# Side-chain swaps in a minibinder for a Selenomonas protein

The target is the dATP/dGTP diphosphohydrolase N-terminal domain-containing protein from Selenomonas.

Target sequence: MEQQKYPQDEEQNEYRYISASWLDEIAKGLTKGAAKHPGETWRTIPSDEHLSRAMRHINLYRLGDRSEPHIINASMRLMMAFCTTRNEEVMDMLGLSYEEAESK

Starting binder: SKEEIRKQIKEIEEVLEVTKGALENGDSTDKVRAAIRAKITDPEIREILADALDMIGDPDPAKQFRFLILVQEKLIEKLKAELAQ

All structures and binding effects here are computed, not measured, and may be mistaken.

## F67V

Problem: Consider F67V, in the binder's helix 4. Does it raise, lower or preserve predicted binding?

Solution: It raises it, and this mutant becomes the incumbent, the best design so far. Phe67 lies against the target's Met91 and Ala101; valine keeps only Ala101. The smaller side chain may let the binder settle differently, since its Asp54 gains a backbone hydrogen bond to target Arg43 and its Ile56 reaches Thr44 and Ala101.

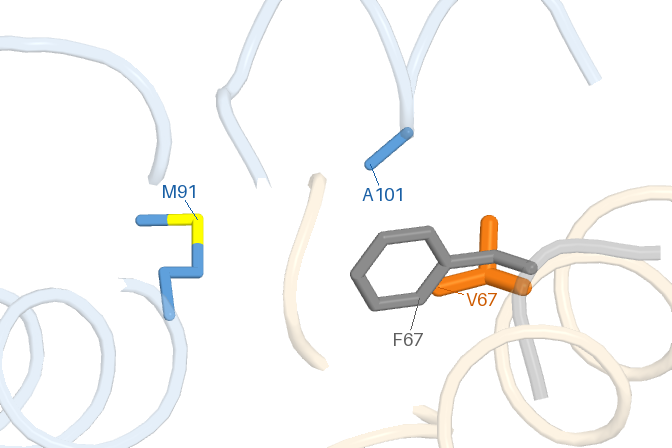
F67V by target Met91 and Ala101, with the old side chain gray, the new one orange and target residues blue. In every panel, a dashed line is a polar contact in that particular model; some don't hold up in repeat predictions, and the text doesn't count them.

## E47P and K78V

Problem: What consequence do E47P in helix 3 and K78V in helix 4 have for modelled binding?

Solution: Essentially none, so the incumbent stays. Proline gives up the salt bridge to target Arg86, and position 78 shifts from target Met93 to Leu94. A new bridge from binder Lys74 to target Glu100 may compensate.

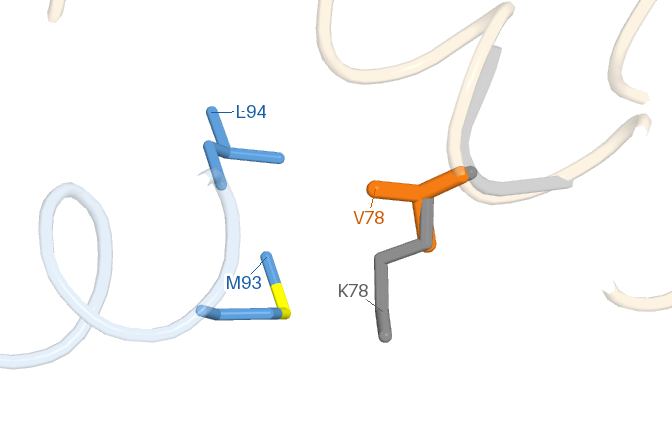
K78V by target Met93 and Leu94.

## G57P and L70K

Problem: Is the mutant with G57P in the loop and L70K in helix 4 predicted to bind more strongly?

Solution: No, far more weakly, and it is dropped. Gly57 hydrogen-bonds to target Glu40, backbone to backbone, whereas proline, which has no amide hydrogen, merely rests on Glu40 and Arg43. Lys70 trades leucine's contacts with target Leu96 and Lys104 for Ala101. Either swap could be responsible.

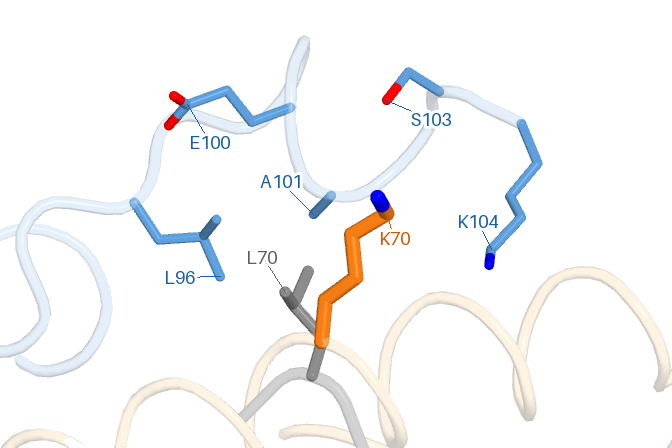
L70K near target Leu96, Ala101 and Lys104.

## K74R and L75I

Problem: Do K74R and L75I, both in helix 4, weaken or strengthen the predicted association?

Solution: Neither, and they are not kept. Arg74 retains lysine's packing on target Leu94 and Leu96, adding a salt bridge to Glu100 and hydrogen bonds to the Leu94 and Gly95 backbone. Ile75 covers Leu94 as leucine does. Extra polar contacts need not bring a net gain.

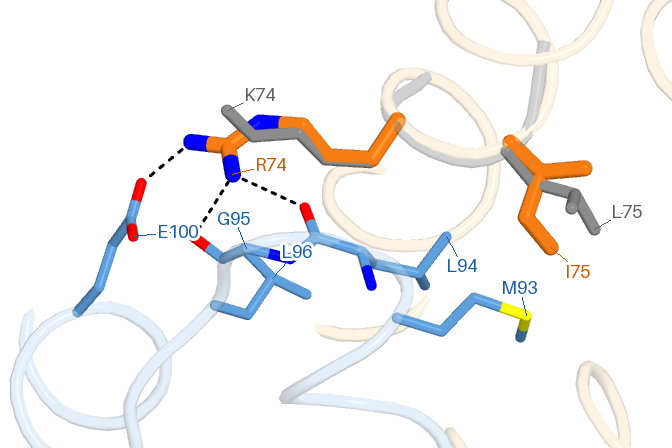
K74R and L75I near target Leu94, Gly95, Leu96 and Glu100.

## L75R

Problem: Consider L75R, at the same helix 4 site. Is computed binding raised, lowered or preserved?

Solution: It is lowered sharply, so Leu75 stays. Arginine still touches target Leu94, and binder Lys78 merely moves from Met93 to Leu94. The contacts explain little, but a charge is probably costly in this hydrophobic spot.

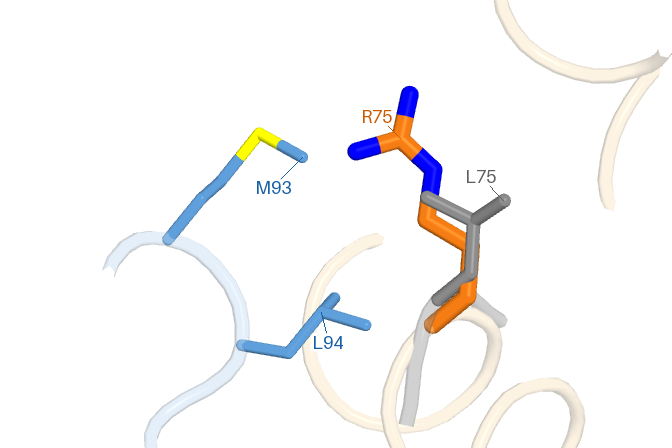
L75R by target Met93 and Leu94.

## E47D and I56L

Problem: What do E47D in helix 3 and I56L in the loop do to predicted binding?

Solution: It becomes stronger, and both swaps join the incumbent. The shorter Asp47 keeps the salt bridge to target Arg86. Leu56 adds target Tyr98 to isoleucine's partners, Thr44, Ala101 and Glu102. Binder Lys63 also bonds to the Ala101 backbone, and Lys74 pairs with Glu100. Neither swap can be credited alone.

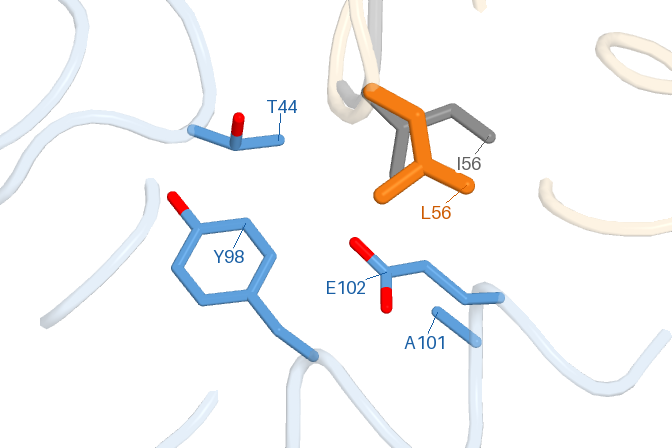
I56L among target Thr44, Tyr98, Ala101 and Glu102.

## L56T

Problem: Is the L56T loop mutant a stronger binder in the model?

Solution: No, it is weaker, so Leu56 stays. Threonine holds on to target Ala101 but loses Thr44, Tyr98 and Glu102, and binder Lys74 loses its bridge to Glu100. Threonine seems too short and polar to fill this site.

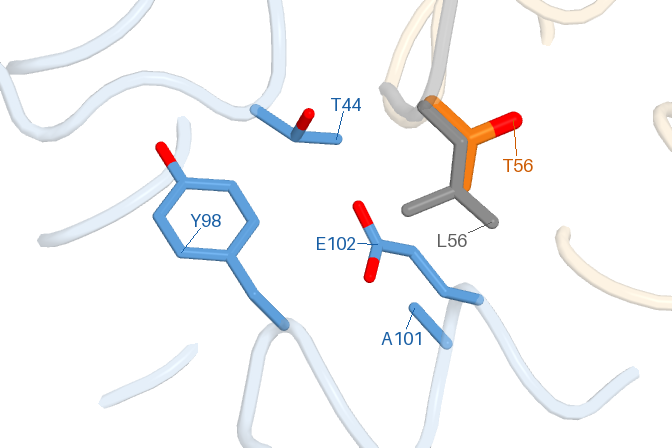
L56T among target Thr44, Tyr98, Ala101 and Glu102.

## I48M and G57D

Problem: Do I48M in helix 3 and G57D in the loop weaken or strengthen the expected association?

Solution: They weaken it greatly and are discarded. In the incumbent, Ile48 rests on target Val90 and Gly57 bonds to Glu40. The mutant cannot be placed reliably, so its contacts are unknown. Aspartate might repel Glu40 or strain the loop, but methionine may contribute too.

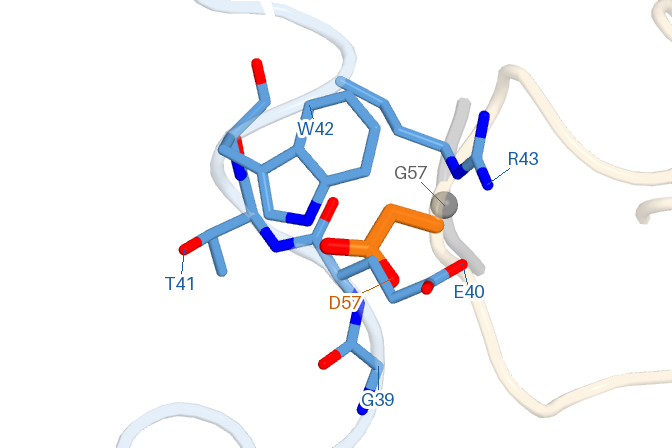
G57D near target Gly39, Glu40 and Arg43, with the mutant overlaid on the earlier design's pose.

## D51V and E77A

Problem: Consider D51V in helix 3 with E77A in helix 4. Do they raise, lower or preserve modelled binding?

Solution: They raise it, giving a new incumbent. Val51 exchanges a salt bridge to target Arg86 for packing against Arg86, Asn87 and Val90. Binder Glu44 picks up a bridge to Arg86, and Met55 gains a backbone hydrogen bond to Asn87. Position 77 has no lasting target contact either way, so valine's nonpolar fit is the likelier cause, though it is not tested alone.

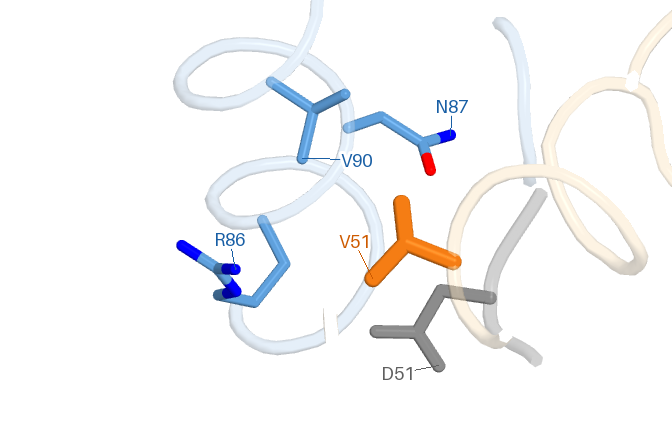
D51V by target Arg86, Asn87 and Val90.

## M55V and L56F

Problem: What consequence do M55V in helix 3 and L56F in the loop have for predicted binding?

Solution: It becomes much weaker, and the incumbent stands. Met55 spans target Asn87, Met91, Leu96 and Tyr98; valine reaches only Tyr98. Phe56 adds Thr44 to leucine's current contacts, but the binder's Gly57 and Pro59 lose target Glu40 and Gly39. Lost reach and a displaced loop could both matter.

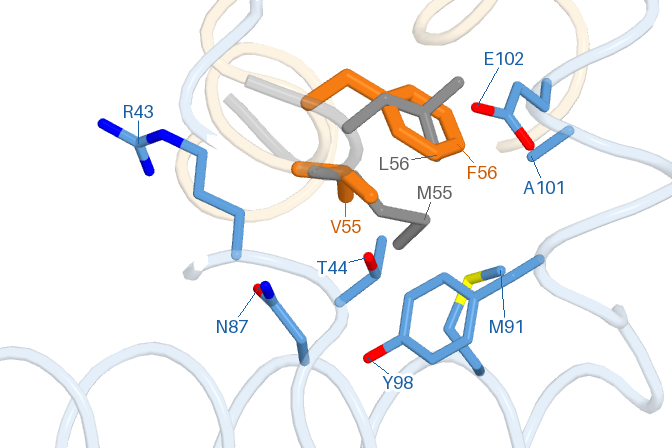
M55V and L56F near target Thr44, Asn87, Met91 and Tyr98.

## L70V and L75M

Problem: Is the mutant with L70V and L75M, both in helix 4, expected to bind more strongly?

Solution: No, about as well, so the incumbent remains. Val70 keeps target Lys104 but lets go of Leu96 and Glu100, while Met75 takes over leucine's place on Leu94. Both sites seem to tolerate some nonpolar variation.

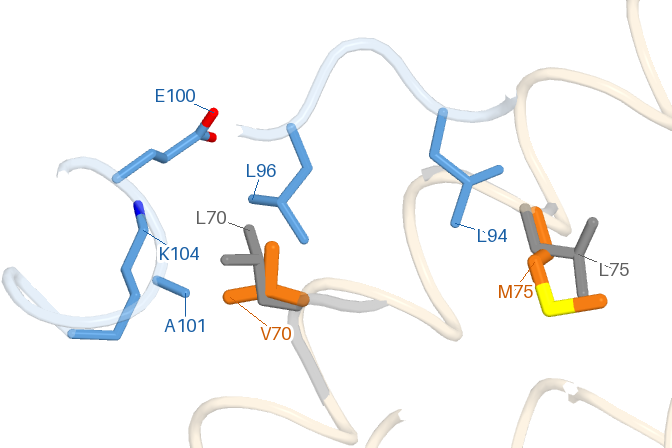
L70V and L75M near target Leu94, Leu96, Glu100 and Lys104.

## V51A and P59F

Problem: Do V51A in helix 3 and P59F in the loop weaken or strengthen the computed association?

Solution: They weaken it severely and are rejected. Ala51 keeps target Arg86 but no longer reaches Asn87 or Val90. Position 59 moves from target Gly39 to Glu40. A gap at 51 or a looser loop could explain the loss.

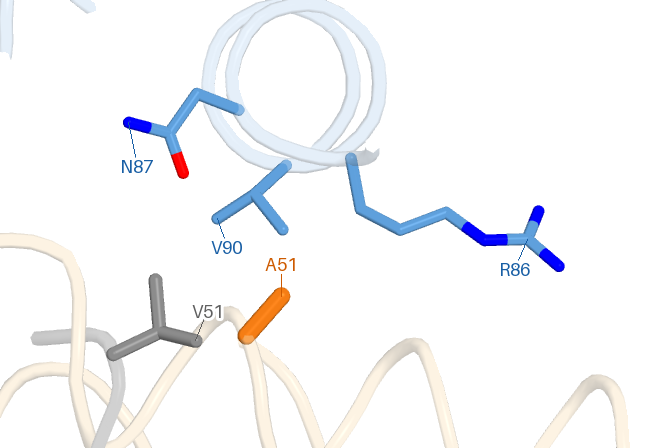
V51A by target Arg86, Asn87 and Val90.

## L56F and L70E

Problem: Consider L56F in the loop with L70E in helix 4. Is predicted binding raised, lowered or preserved?

Solution: It is greatly lowered, and neither swap is kept. Glu70 forms a salt bridge with target Lys104 but loses contact with Glu100. Phe56 again adds Thr44, and the bond from binder Gly57 to target Glu40 again disappears. This suggests that the ring crowds the loop, although Phe56 is never tested alone.

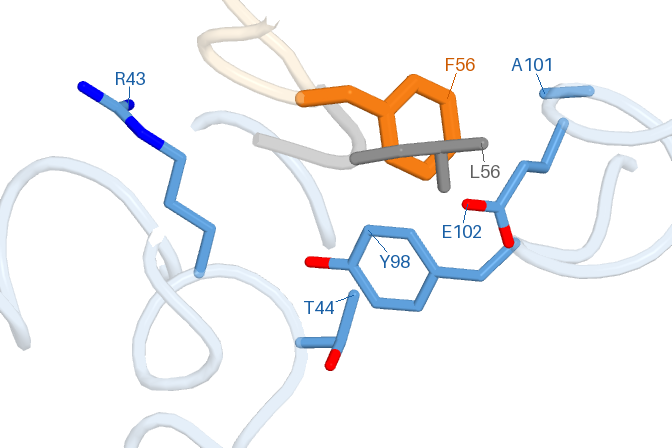
L56F near target Thr44, Tyr98, Ala101 and Glu102.

## V51Q and P59T

Problem: How do V51Q in helix 3 and P59T in the loop affect modelled binding?

Solution: It becomes weaker, so the incumbent holds. Gln51 hydrogen-bonds to target Asn87 and the Cys83 backbone but abandons Val90, while Thr59 only grazes Gly39. The polar bonds apparently fail to repay what the two swaps give up.

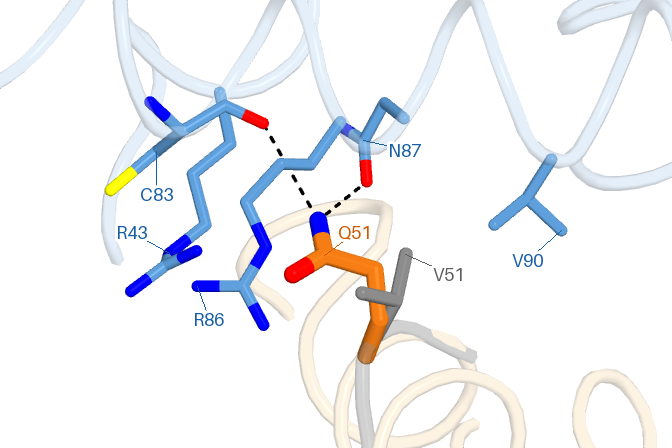
V51Q near target Cys83, Arg86, Asn87 and Val90.

## M55V and V67F

Problem: Is the mutant with M55V in helix 3 and V67F in helix 4 predicted to be a stronger binder?

Solution: No, it is far weaker and is set aside. Val55 loses target Met91, Leu96 and the hydrogen bond to Asn87. Phe67 extends beyond Ala101 to Met91 and Leu96, yet evidently cannot stand in for methionine. Its bulk may itself hurt, as the F67V result suggests.

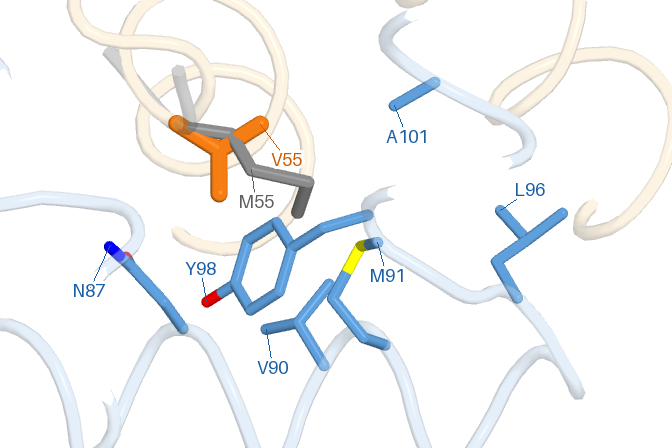
M55V near target Asn87, Met91, Leu96 and Tyr98.

## D54L and K78R

Problem: Do D54L in helix 3 and K78R in helix 4 weaken or strengthen the predicted association?

Solution: Neither, so the incumbent is retained. Leu54 leans on target Arg43 as aspartate does, and Arg78 stays on Met93 while adding a hydrogen bond to its backbone. The charge at 54 appears dispensable.

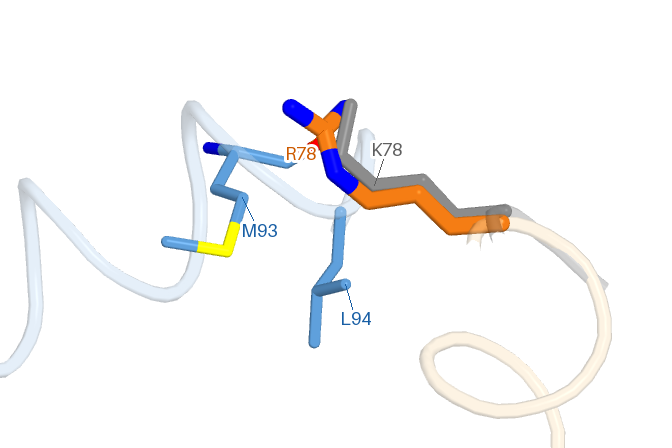
K78R by target Met93 and Leu94.

## D47M

Problem: Consider D47M in helix 3. Does it raise, lower or preserve computed binding?

Solution: It roughly preserves it, and Asp47 stays. Methionine packs against target Arg86 in place of the salt bridge, and binder Glu44 loses its own bridge too. These ion pairs seem replaceable by packing.

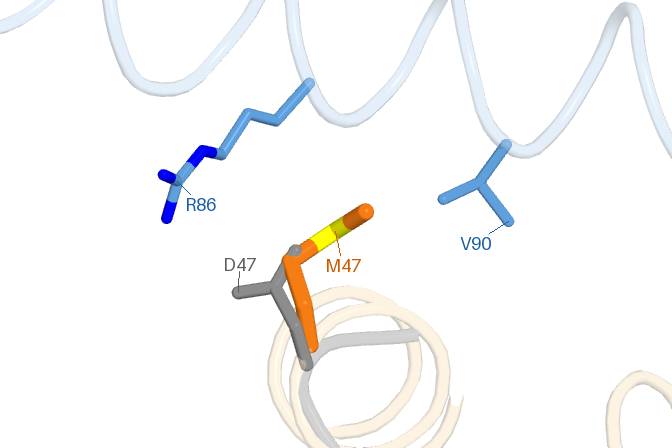
D47M by target Arg86 and Val90.

## The final design

The overall best carries E47D, D51V, I56L, F67V and E77A. It is predicted to bind far better than the starting binder, with a confidently modelled interface.

Final binder: SKEEIRKQIKEIEEVLEVTKGALENGDSTDKVRAAIRAKITDPEIRDILAVALDMLGDPDPAKQFRVLILVQEKLIAKLKAELAQ

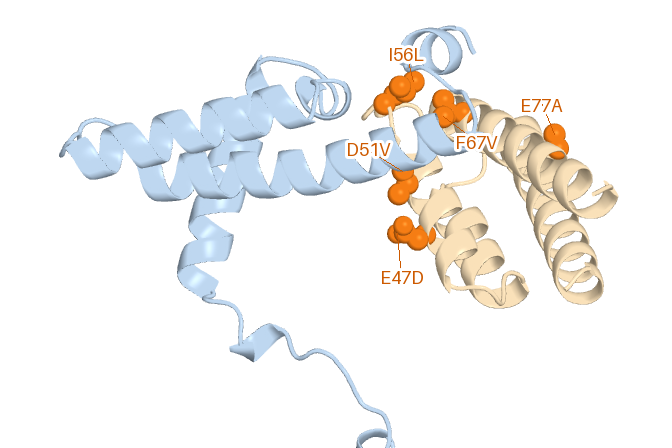
The final complex, with the target pale blue, the binder pale orange and side chains changed from the start as orange spheres.

## What this target wants

The predictions favor a fitted nonpolar face on the binder: valine at 51 against target Asn87 and Val90, a long methionine at 55 reaching Met91, Leu96 and Tyr98, and leucine at 56 on Tyr98 and Ala101. In helix 4 they prefer valine to phenylalanine at 67, and aliphatic side chains at 70 and 75, with methionine also tolerated at 75. Binder positions 47, 54, 74 and 78 allow more variety.

They disfavor arginine at 75 and threonine at 56. On the less certain evidence of paired swaps, they also argue against charge at 70, phenylalanine at 56, shrinking 51 or 55, glutamine at 51, and replacing Gly57 or Pro59, which hold the binder's loop against target Glu40 and Gly39.